Scientist: The target is a response regulator from Pseudomonadota: MTVQRILIVEDEPLIAMMLEDFVDALGKTCVGTCDTVQSALATIADETPDAVILDVNLSGGEKSWPVADALAEKGIPFVLSSGGDEVVDGHADRPRLSKPFTMDGMEKALAALG

The starting antibody Fv, numbered sequentially along each chain, is: VH: QVQLQESGPGLVKPSETLSLTCTVSGGYSERSIANLGWIRQPPGKGLEWIGSIDHNGRTNYNPSLKSRVTISVDTSKNQFSLKMNSMTAADTAVYYCARAMHDWDVWTGKLRISGFAYWGQGTLVTVSS VL: QSALTQPPSVSGAPGQRVAISCTGSSANIGDGNSIHWYQQLPRTAPKLLIYGDSHRLSGVPDRFSGSQSGTSASLVITGLQPEDEADYFCQSNDDKRKTSVFGTGTKVTVL

Predicted structure:
Amino acid sequence: MTVQRILIVEDEPLIAMMLEDFVDALGKTCVGTCDTVQSALATIADETPDAVILDVNLSGGEKSWPVADALAEKGIPFVLSSGGDEVVDGHADRPRLSKPFTMDGMEKALAALG
Amino acid sequence: QVQLQESGPGLVKPSETLSLTCTVSGGYSERSIANLGWIRQPPGKGLEWIGSIDHNGRTNYNPSLKSRVTISVDTSKNQFSLKMNSMTAADTAVYYCARAMHDWDVWTGKLRISGFAYWGQGTLVTVSS
Amino acid sequence: QSALTQPPSVSGAPGQRVAISCTGSSANIGDGNSIHWYQQLPRTAPKLLIYGDSHRLSGVPDRFSGSQSGTSASLVITGLQPEDEADYFCQSNDDKRKTSVFGTGTKVTVL
Repeated sequence: MTVQRILIVEDEPLIAMMLEDFVDALGKTCVGTCDTVQSALATIADETPDAVILDVNLSGGEKSWPVADALAEKGIPFVLSSGGDEVVDGHADRPRLSKPFTMDGMEKALAALG
Repeated sequence: QVQLQESGPGLVKPSETLSLTCTVSGGYSERSIANLGWIRQPPGKGLEWIGSIDHNGRTNYNPSLKSRVTISVDTSKNQFSLKMNSMTAADTAVYYCARAMHDWDVWTGKLRISGFAYWGQGTLVTVSS
Repeated sequence: QSALTQPPSVSGAPGQRVAISCTGSSANIGDGNSIHWYQQLPRTAPKLLIYGDSHRLSGVPDRFSGSQSGTSASLVITGLQPEDEADYFCQSNDDKRKTSVFGTGTKVTVL
């Protein structure tokens, strides 16, 4: 399986921009950036990404677990991005990126998906 | 993917003002026009950074050019502009619009400007009578 | 405030190793700042090869490597190929002064 079409779910605009830059630098395609659960679910349905970089904490205190659950149900692999040691029921076996991370760290996490 | 294209006159008379525009397209982030810079290259010579605008809209300039350079952005049009006063023959160069990627400094936790990963094709500006 | 200094030219035969130095001319130019490297083929825009001292972009062969120590950095090309003949520039961002500076440039010739 080739991880090529990446959706970014991240509420901090500068971090989202950095992640888009990293996706480009790795020779992959960003299919969107989303900052809410609702927009992420809609984009997943519309674009059908190969993989997702999924921030655990979104704006307004919103957790991204509904997105993680939908991705798991659809069989779409994802990497969890977090600023701390959040314990994730049902998703603890997913690759994780602790903020801050490098492009090399992200590349390795994406490679672990496939 | 972010794409950049310079536009403006190819010929400028001495003492006049150069105006160039860079149109930014592609990208998904709201701030796709952030961390844009102007870089020039006289024929057969090296690269010279002219100035940049950051994600907060703050402009910074090469100290040697600062007195005659103005950089501006129009986010509603995705346009990044350069104005350079008092042009001379020494200002003849290819002018590039470029965008720097971001990186994380994992030791400090700060987001930083990294290398210029996106470049326009450049536009030659000749200063001649 | 100061340019980054590079040798004007380096040369090597195919298969050989060449190194391009990039040296800051002021005491603080390398104060936590990373060095980025560009290849410029004739009549084209520069292309970013390496950012953050040593991170290759996609499509850049692993025979290109970068490193930094103090106020000096190096781009090394092993297994030199004819298509590597180009101009190479280093660049840094000065976080204190909020400026960017390019190196003087190095022409690589493949003999």

Colleague: All structures and binding effects here come from computed models of the complex, not from measurements.

Scientist: The first step is heavy-chain L111->W with light-chain S58->Y. How well does the antibody bind afterwards?

Colleague: Less well than the starting design, by prediction. In CDR-H3, L111 rests against the target's helical L14, I15 and M18. Tryptophan keeps M18 but trades the other two for the loop residues P100 and F101, perhaps because it is too bulky. In CDR-L2, Y58 loses serine's hydrogen bond to the target's L26 backbone. Either edit could be responsible.

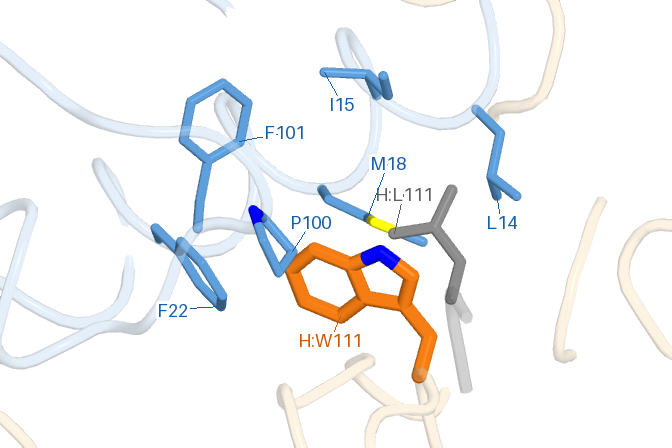
Heavy-chain L111->W near target L14, I15, M18, P100 and F101, with the old side chain gray, the new one orange and target residues blue. Here and below, any dashes link polar atoms that lie close in one sampled model; some don't hold up in repeat predictions, and the text doesn't count them.

Scientist: Can you tell me whether binding gets worse or better with heavy-chain W104->V and Y118->F?

Colleague: Neither, the predictions suggest. W104 spans target I15, M18 and K99 through F101, whereas valine reaches only L14, I15 and M18. F118 lacks the hydroxyl that bonded to target D21 and D24. The pose shifts, and new contacts, including a salt bridge from heavy-chain R99 to target D24, may compensate. Neither edit is kept.

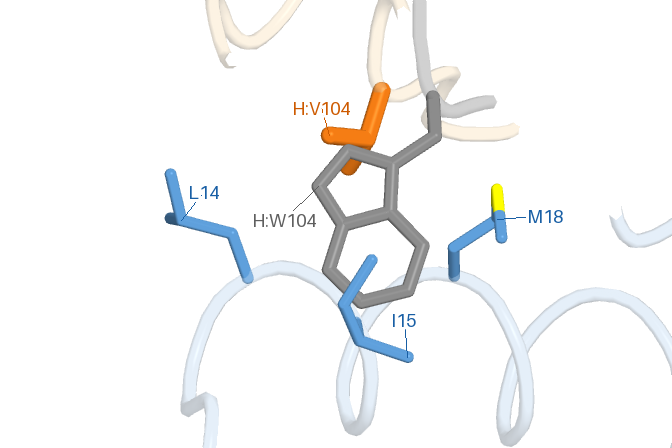
Heavy-chain W104->V near target L14, I15 and M18, with the old binder laid onto the new pose.

Scientist: Is binding worse or better with heavy-chain D103->Q?

Colleague: Far worse, as modelled. Both side chains only graze target M18 and F22, so their own contacts don't explain it. Nearby, heavy-chain M101 loses target D21 and heavy-chain W104 loses target K99. The aspartate might help shape CDR-H3.

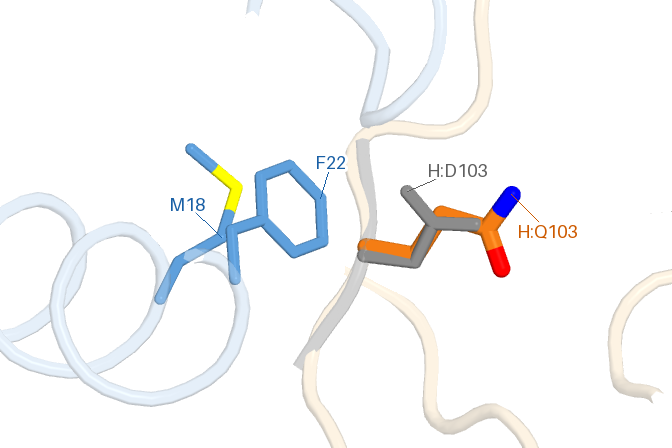
Heavy-chain D103->Q beside target M18 and F22.

Scientist: Is binding enhanced by heavy-chain R99->W?

Colleague: No, it is predicted to be greatly diminished. R99 in CDR-H3 lies against target M17 and forms a salt bridge with D21. Tryptophan cannot supply that positive charge, and the variant has no reliable modelled placement on the target.

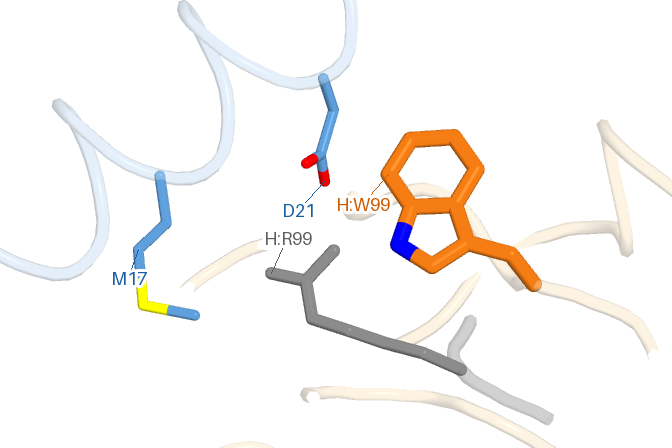
Heavy-chain R99->W with target M17 and D21.

Scientist: After heavy-chain R99->K, how well does it bind?

Colleague: Less well than before, in the prediction. Lysine keeps the charge but hardly reaches target D21. The pose shifts, and heavy-chain Y28 loses target V31 and G32. Charge alone seems insufficient: arginine's reach and its broad, hydrogen-bonding tip probably matter too.

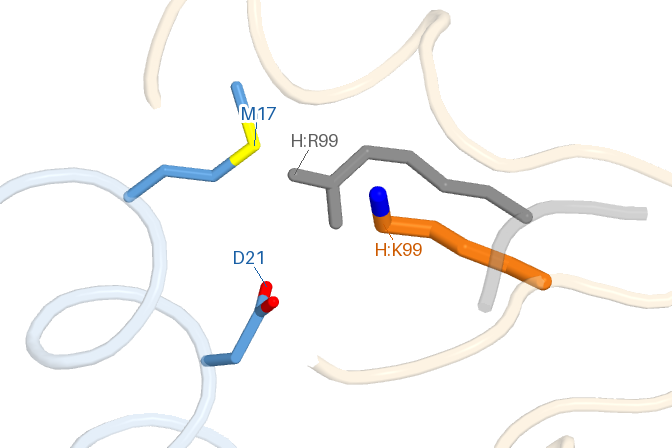
Heavy-chain R99->K with target M17 and D21.

Scientist: Does binding get worse or better with heavy-chain S29->H and Y118->E?

Colleague: It is expected to get worse. S29 in CDR-H1 hydrogen-bonds to target E20 and the M17 backbone, while histidine makes no lasting contact. E118 replaces tyrosine's hydrogen bonds with a negative charge close to target D24. Repulsion is plausible, although this step cannot separate the two edits.

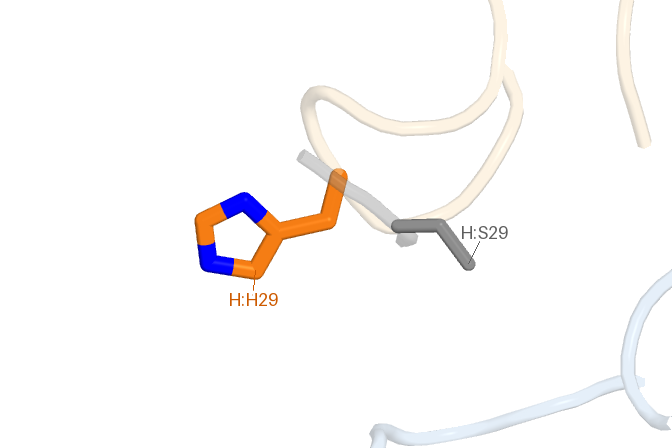
Heavy-chain S29->H, with the old binder laid onto the new pose and no target residue close enough to draw.

Scientist: Is binding worse or better with heavy-chain Y28->W and L111->F?

Colleague: Neither; predicted binding is about the same. W28 covers the same surface as tyrosine, target E20 and the loop from C30 to T33. F111 holds target L14 and I15 but loses M18, while heavy-chain W104 gains a hydrogen bond to the target's F101 backbone. The starting design remains the running best.

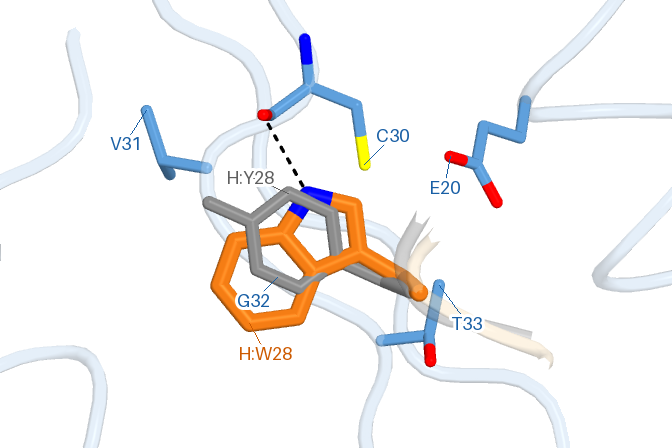
Heavy-chain Y28->W against target E20 and C30 through T33.

Scientist: Is binding enhanced by heavy-chain L111->V?

Colleague: Yes, it is predicted to be enhanced, and this becomes the running best. Valine touches the same target L14, I15 and M18 as leucine, so the contacts offer no clear explanation. A shorter, branched side chain may sit more comfortably on this hydrophobic patch. Elsewhere, heavy-chain Y28 loses target E20 and gains a hydrogen bond to the V31 backbone.

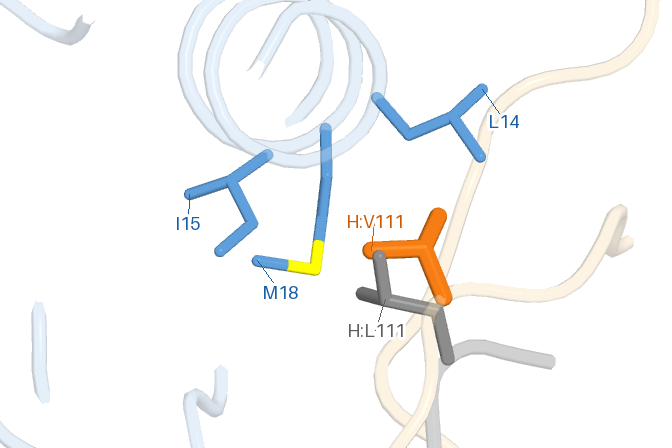
Heavy-chain L111->V against target L14, I15 and M18.

Scientist: After heavy-chain A117->R, how well does it bind?

Colleague: About as well as the running best, by prediction. Alanine has no consistent contact, whereas arginine forms a salt bridge with target D24. However, neighbouring heavy-chain Y118 loses its hydrogen bond to target D21, and heavy-chain Q1 loses target D24. Gains and losses may cancel, and the edit is dropped.

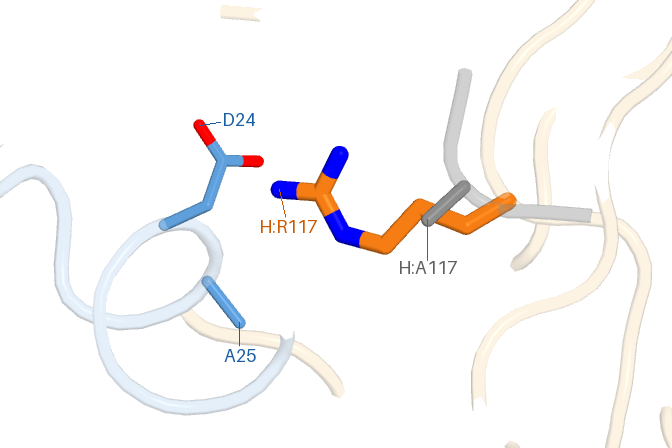
Heavy-chain A117->R beside target D24 and A25.

Scientist: Can you tell me whether binding gets worse or better with heavy-chain H102->F and light-chain H55->K?

Colleague: Better, the model indicates, and both edits enter the running best. F102 gives up histidine's side-chain hydrogen bond to target D21 but keeps the backbone one, and adds L14 to its contacts with M17 and M18. A nonpolar ring plausibly suits those greasy residues. Light-chain position 55 has no stable contact before or after, and light-chain L57 and S58 lose contacts with target A25 and L26. Phenylalanine is the more visible explanation, but neither edit appears alone.

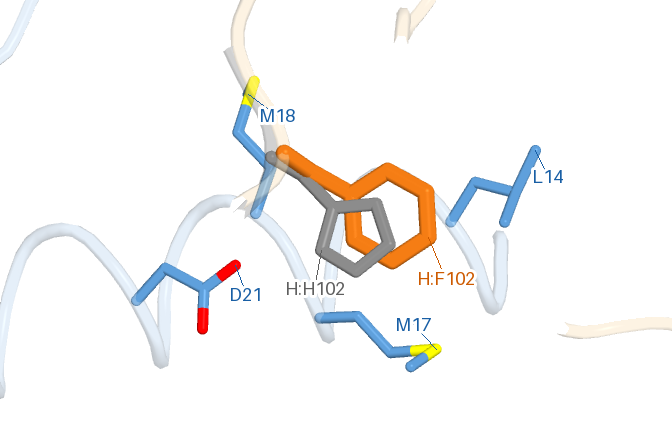
Heavy-chain H102->F among target L14, M17, M18 and D21.

Scientist: Is binding worse or better with heavy-chain V111->Y?

Colleague: Much worse, as computed. Tyrosine leaves target L14 and I15, lying instead on M18 and P100 and bonding to the F101 backbone. The pose shifts, and heavy-chain M101 loses target D21 and F22. Tryptophan drifted toward the same loop earlier. Since phenylalanine stayed on target L14 and I15 and was tolerated in its pair, leaving that patch may matter more than having a ring.

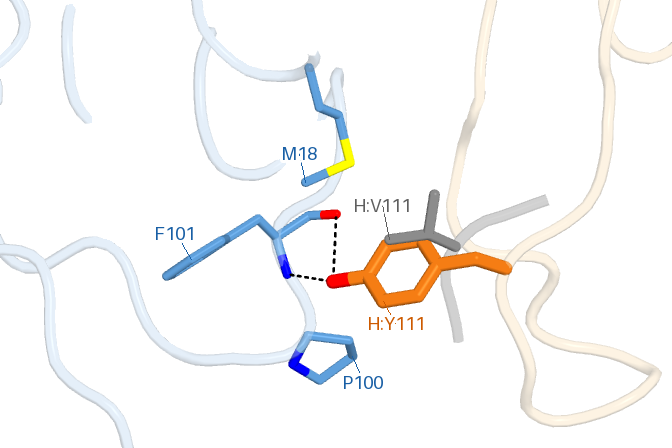
Heavy-chain V111->Y near target M18, P100 and F101, with the old binder laid onto the new pose.

Scientist: Is binding enhanced by heavy-chain Y28->F with light-chain Y51->F?

Colleague: No, it is essentially unaltered in the prediction. F28 moves from target V31 and G32 to E20, and the framework residue F51 rests on target M103 just as tyrosine did. Neither hydroxyl appears essential. The running best stands.

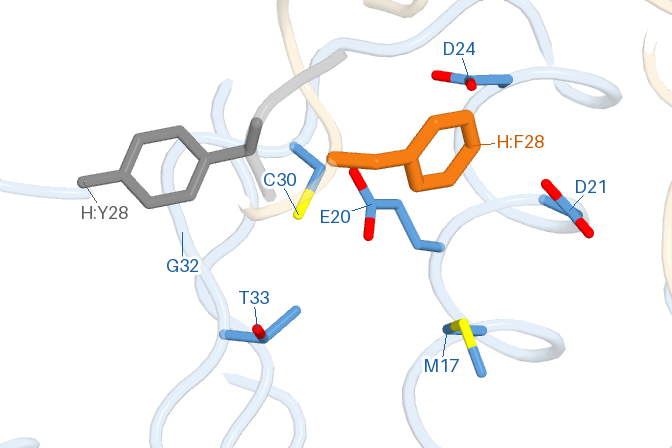
Heavy-chain Y28->F with nearby target residues including E20, C30, G32 and T33.

Scientist: After heavy-chain R31->L and W104->F, how well does it bind?

Colleague: Less well than before, according to the model. In CDR-H1, leucine adds target P13 and L14 to arginine's contact with M17, but removes a positive charge near an acidic helix. F104 keeps target M18 and K99 through F101 but loses I15. Either change might be the cost, and the earlier W104->V pair was tolerated, so tryptophan is not clearly required.

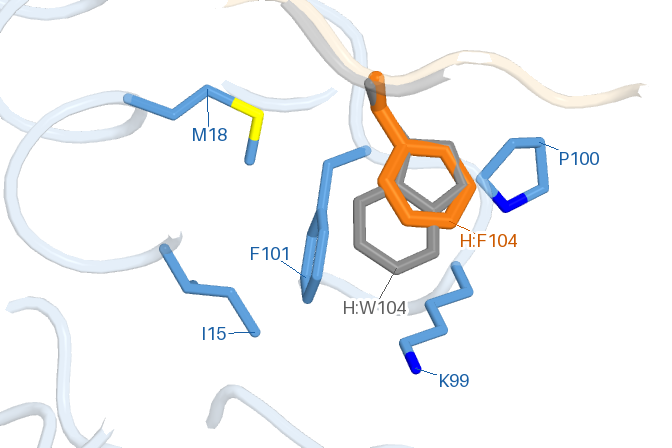
Heavy-chain W104->F with target I15, M18, K99, P100 and F101.

Scientist: Does binding get worse or better with heavy-chain D103->S?

Colleague: Worse, the predictions say. Serine settles against target F22, which aspartate only brushes, while heavy-chain M101 exchanges target F22 for M103. The light chain even gains contacts, so the loss has no obvious source at the interface. With glutamine also faring badly, aspartate may have a structural or electrostatic role.

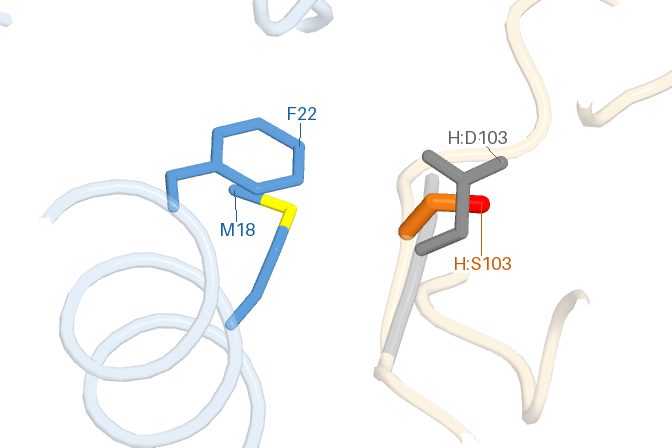
Heavy-chain D103->S beside target M18 and F22.

Scientist: Is binding worse or better with heavy-chain Y28->S and F102->Y?

Colleague: Neither; it is modelled as roughly unchanged. Y102 reproduces phenylalanine's contacts with target L14, M17, M18 and D21, so there seems to be room for a hydroxyl. S28 gives up target V31 and G32 and only skims E20, suggesting that the ring there contributes little by now. Neither edit is carried forward.

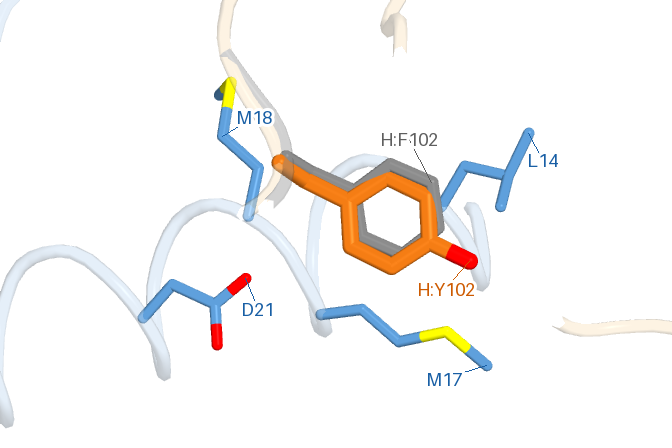
Heavy-chain F102->Y among target L14, M17, M18 and D21.

Scientist: Is binding enhanced by heavy-chain G27->E with R99->Y?

Colleague: No, predicted binding is sharply diminished, and the model finds no trustworthy pose. G27 had no regular target contact, while R99 supplied the salt bridge to target D21. Losing that bridge fits the other edits at position 99, though the added glutamate could contribute.

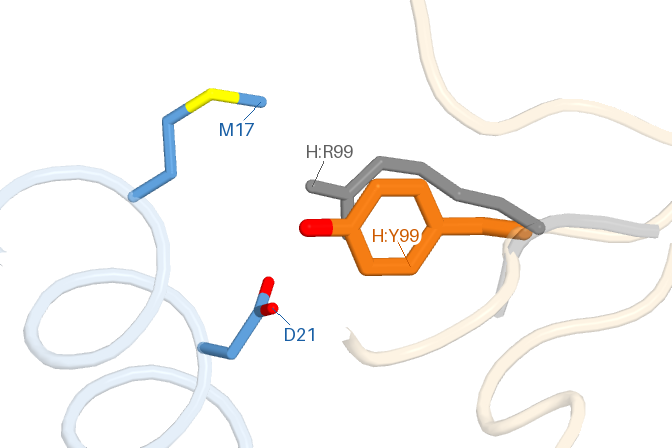
Heavy-chain R99->Y near target M17 and D21, with the variant laid onto the earlier design's pose.

Scientist: After heavy-chain Y28->F and S29->N, how well does it bind?

Colleague: About as well as before, by prediction. F28 keeps only a faint touch on target V31, and N29 loses serine's already marginal contact with target E20. This part of CDR-H1 appears forgiving, and the running best is unchanged.

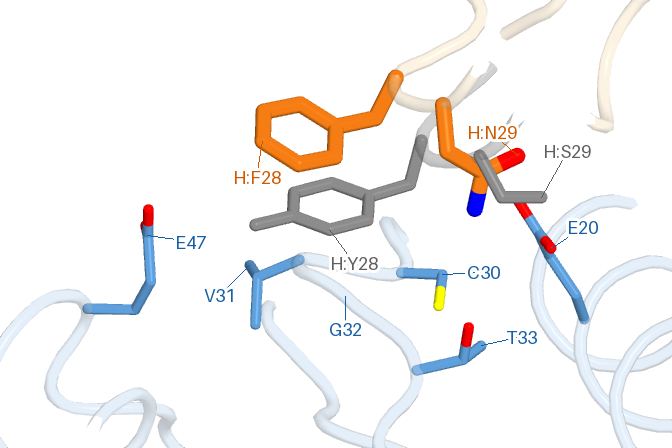
Heavy-chain Y28->F and S29->N with target E20, C30 through T33, and E47.

Scientist: Which design is best overall?

Colleague: The one carrying heavy-chain L111->V and H102->F with light-chain H55->K. It has a confidently modelled interface and is predicted to bind far better than the start.

Its sequence is: VH: QVQLQESGPGLVKPSETLSLTCTVSGGYSERSIANLGWIRQPPGKGLEWIGSIDHNGRTNYNPSLKSRVTISVDTSKNQFSLKMNSMTAADTAVYYCARAMFDWDVWTGKVRISGFAYWGQGTLVTVSS VL: QSALTQPPSVSGAPGQRVAISCTGSSANIGDGNSIHWYQQLPRTAPKLLIYGDSKRLSGVPDRFSGSQSGTSASLVITGLQPEDEADYFCQSNDDKRKTSVFGTGTKVTVL

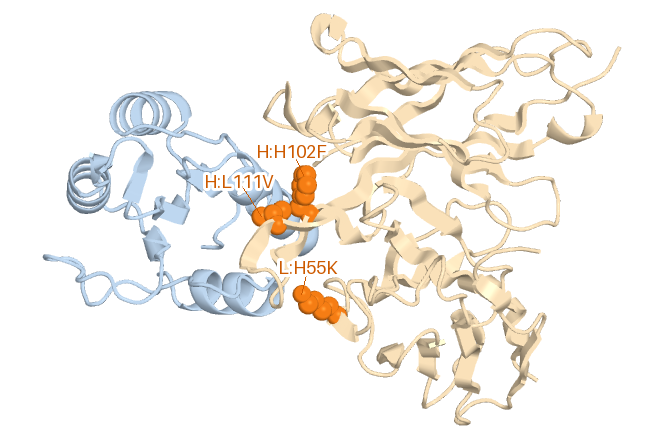
The whole final complex, with the target pale blue, the binder pale orange and side chains that differ from the start as orange spheres.

Scientist: What does this target want from a binder?

Colleague: The predictions favor a CDR-H3 that matches both the hydrophobic and acidic parts of the target's helix. On the heavy chain, that means arginine at 99 for target D21, compact valine at 111 for target L14, I15 and M18, and probably phenylalanine or tyrosine at 102 over target L14, M17 and M18. They also favor keeping heavy-chain D103, despite its scant contact.

Heavy-chain M101 on target D21 and F22, heavy-chain W104 reaching the target's K99 to F101 loop, heavy-chain Y118 on target D24, and light-chain Y51 and L57 on target M103 fill out the modelled interface. Heavy-chain position 28 accepts varied side chains.

The predictions argue against replacing heavy-chain R99, even with lysine, and against tyrosine at heavy-chain 111. Less certainly, they discourage tryptophan there and a negative charge beside target D24. An added salt bridge or extra contact does not by itself improve predicted binding.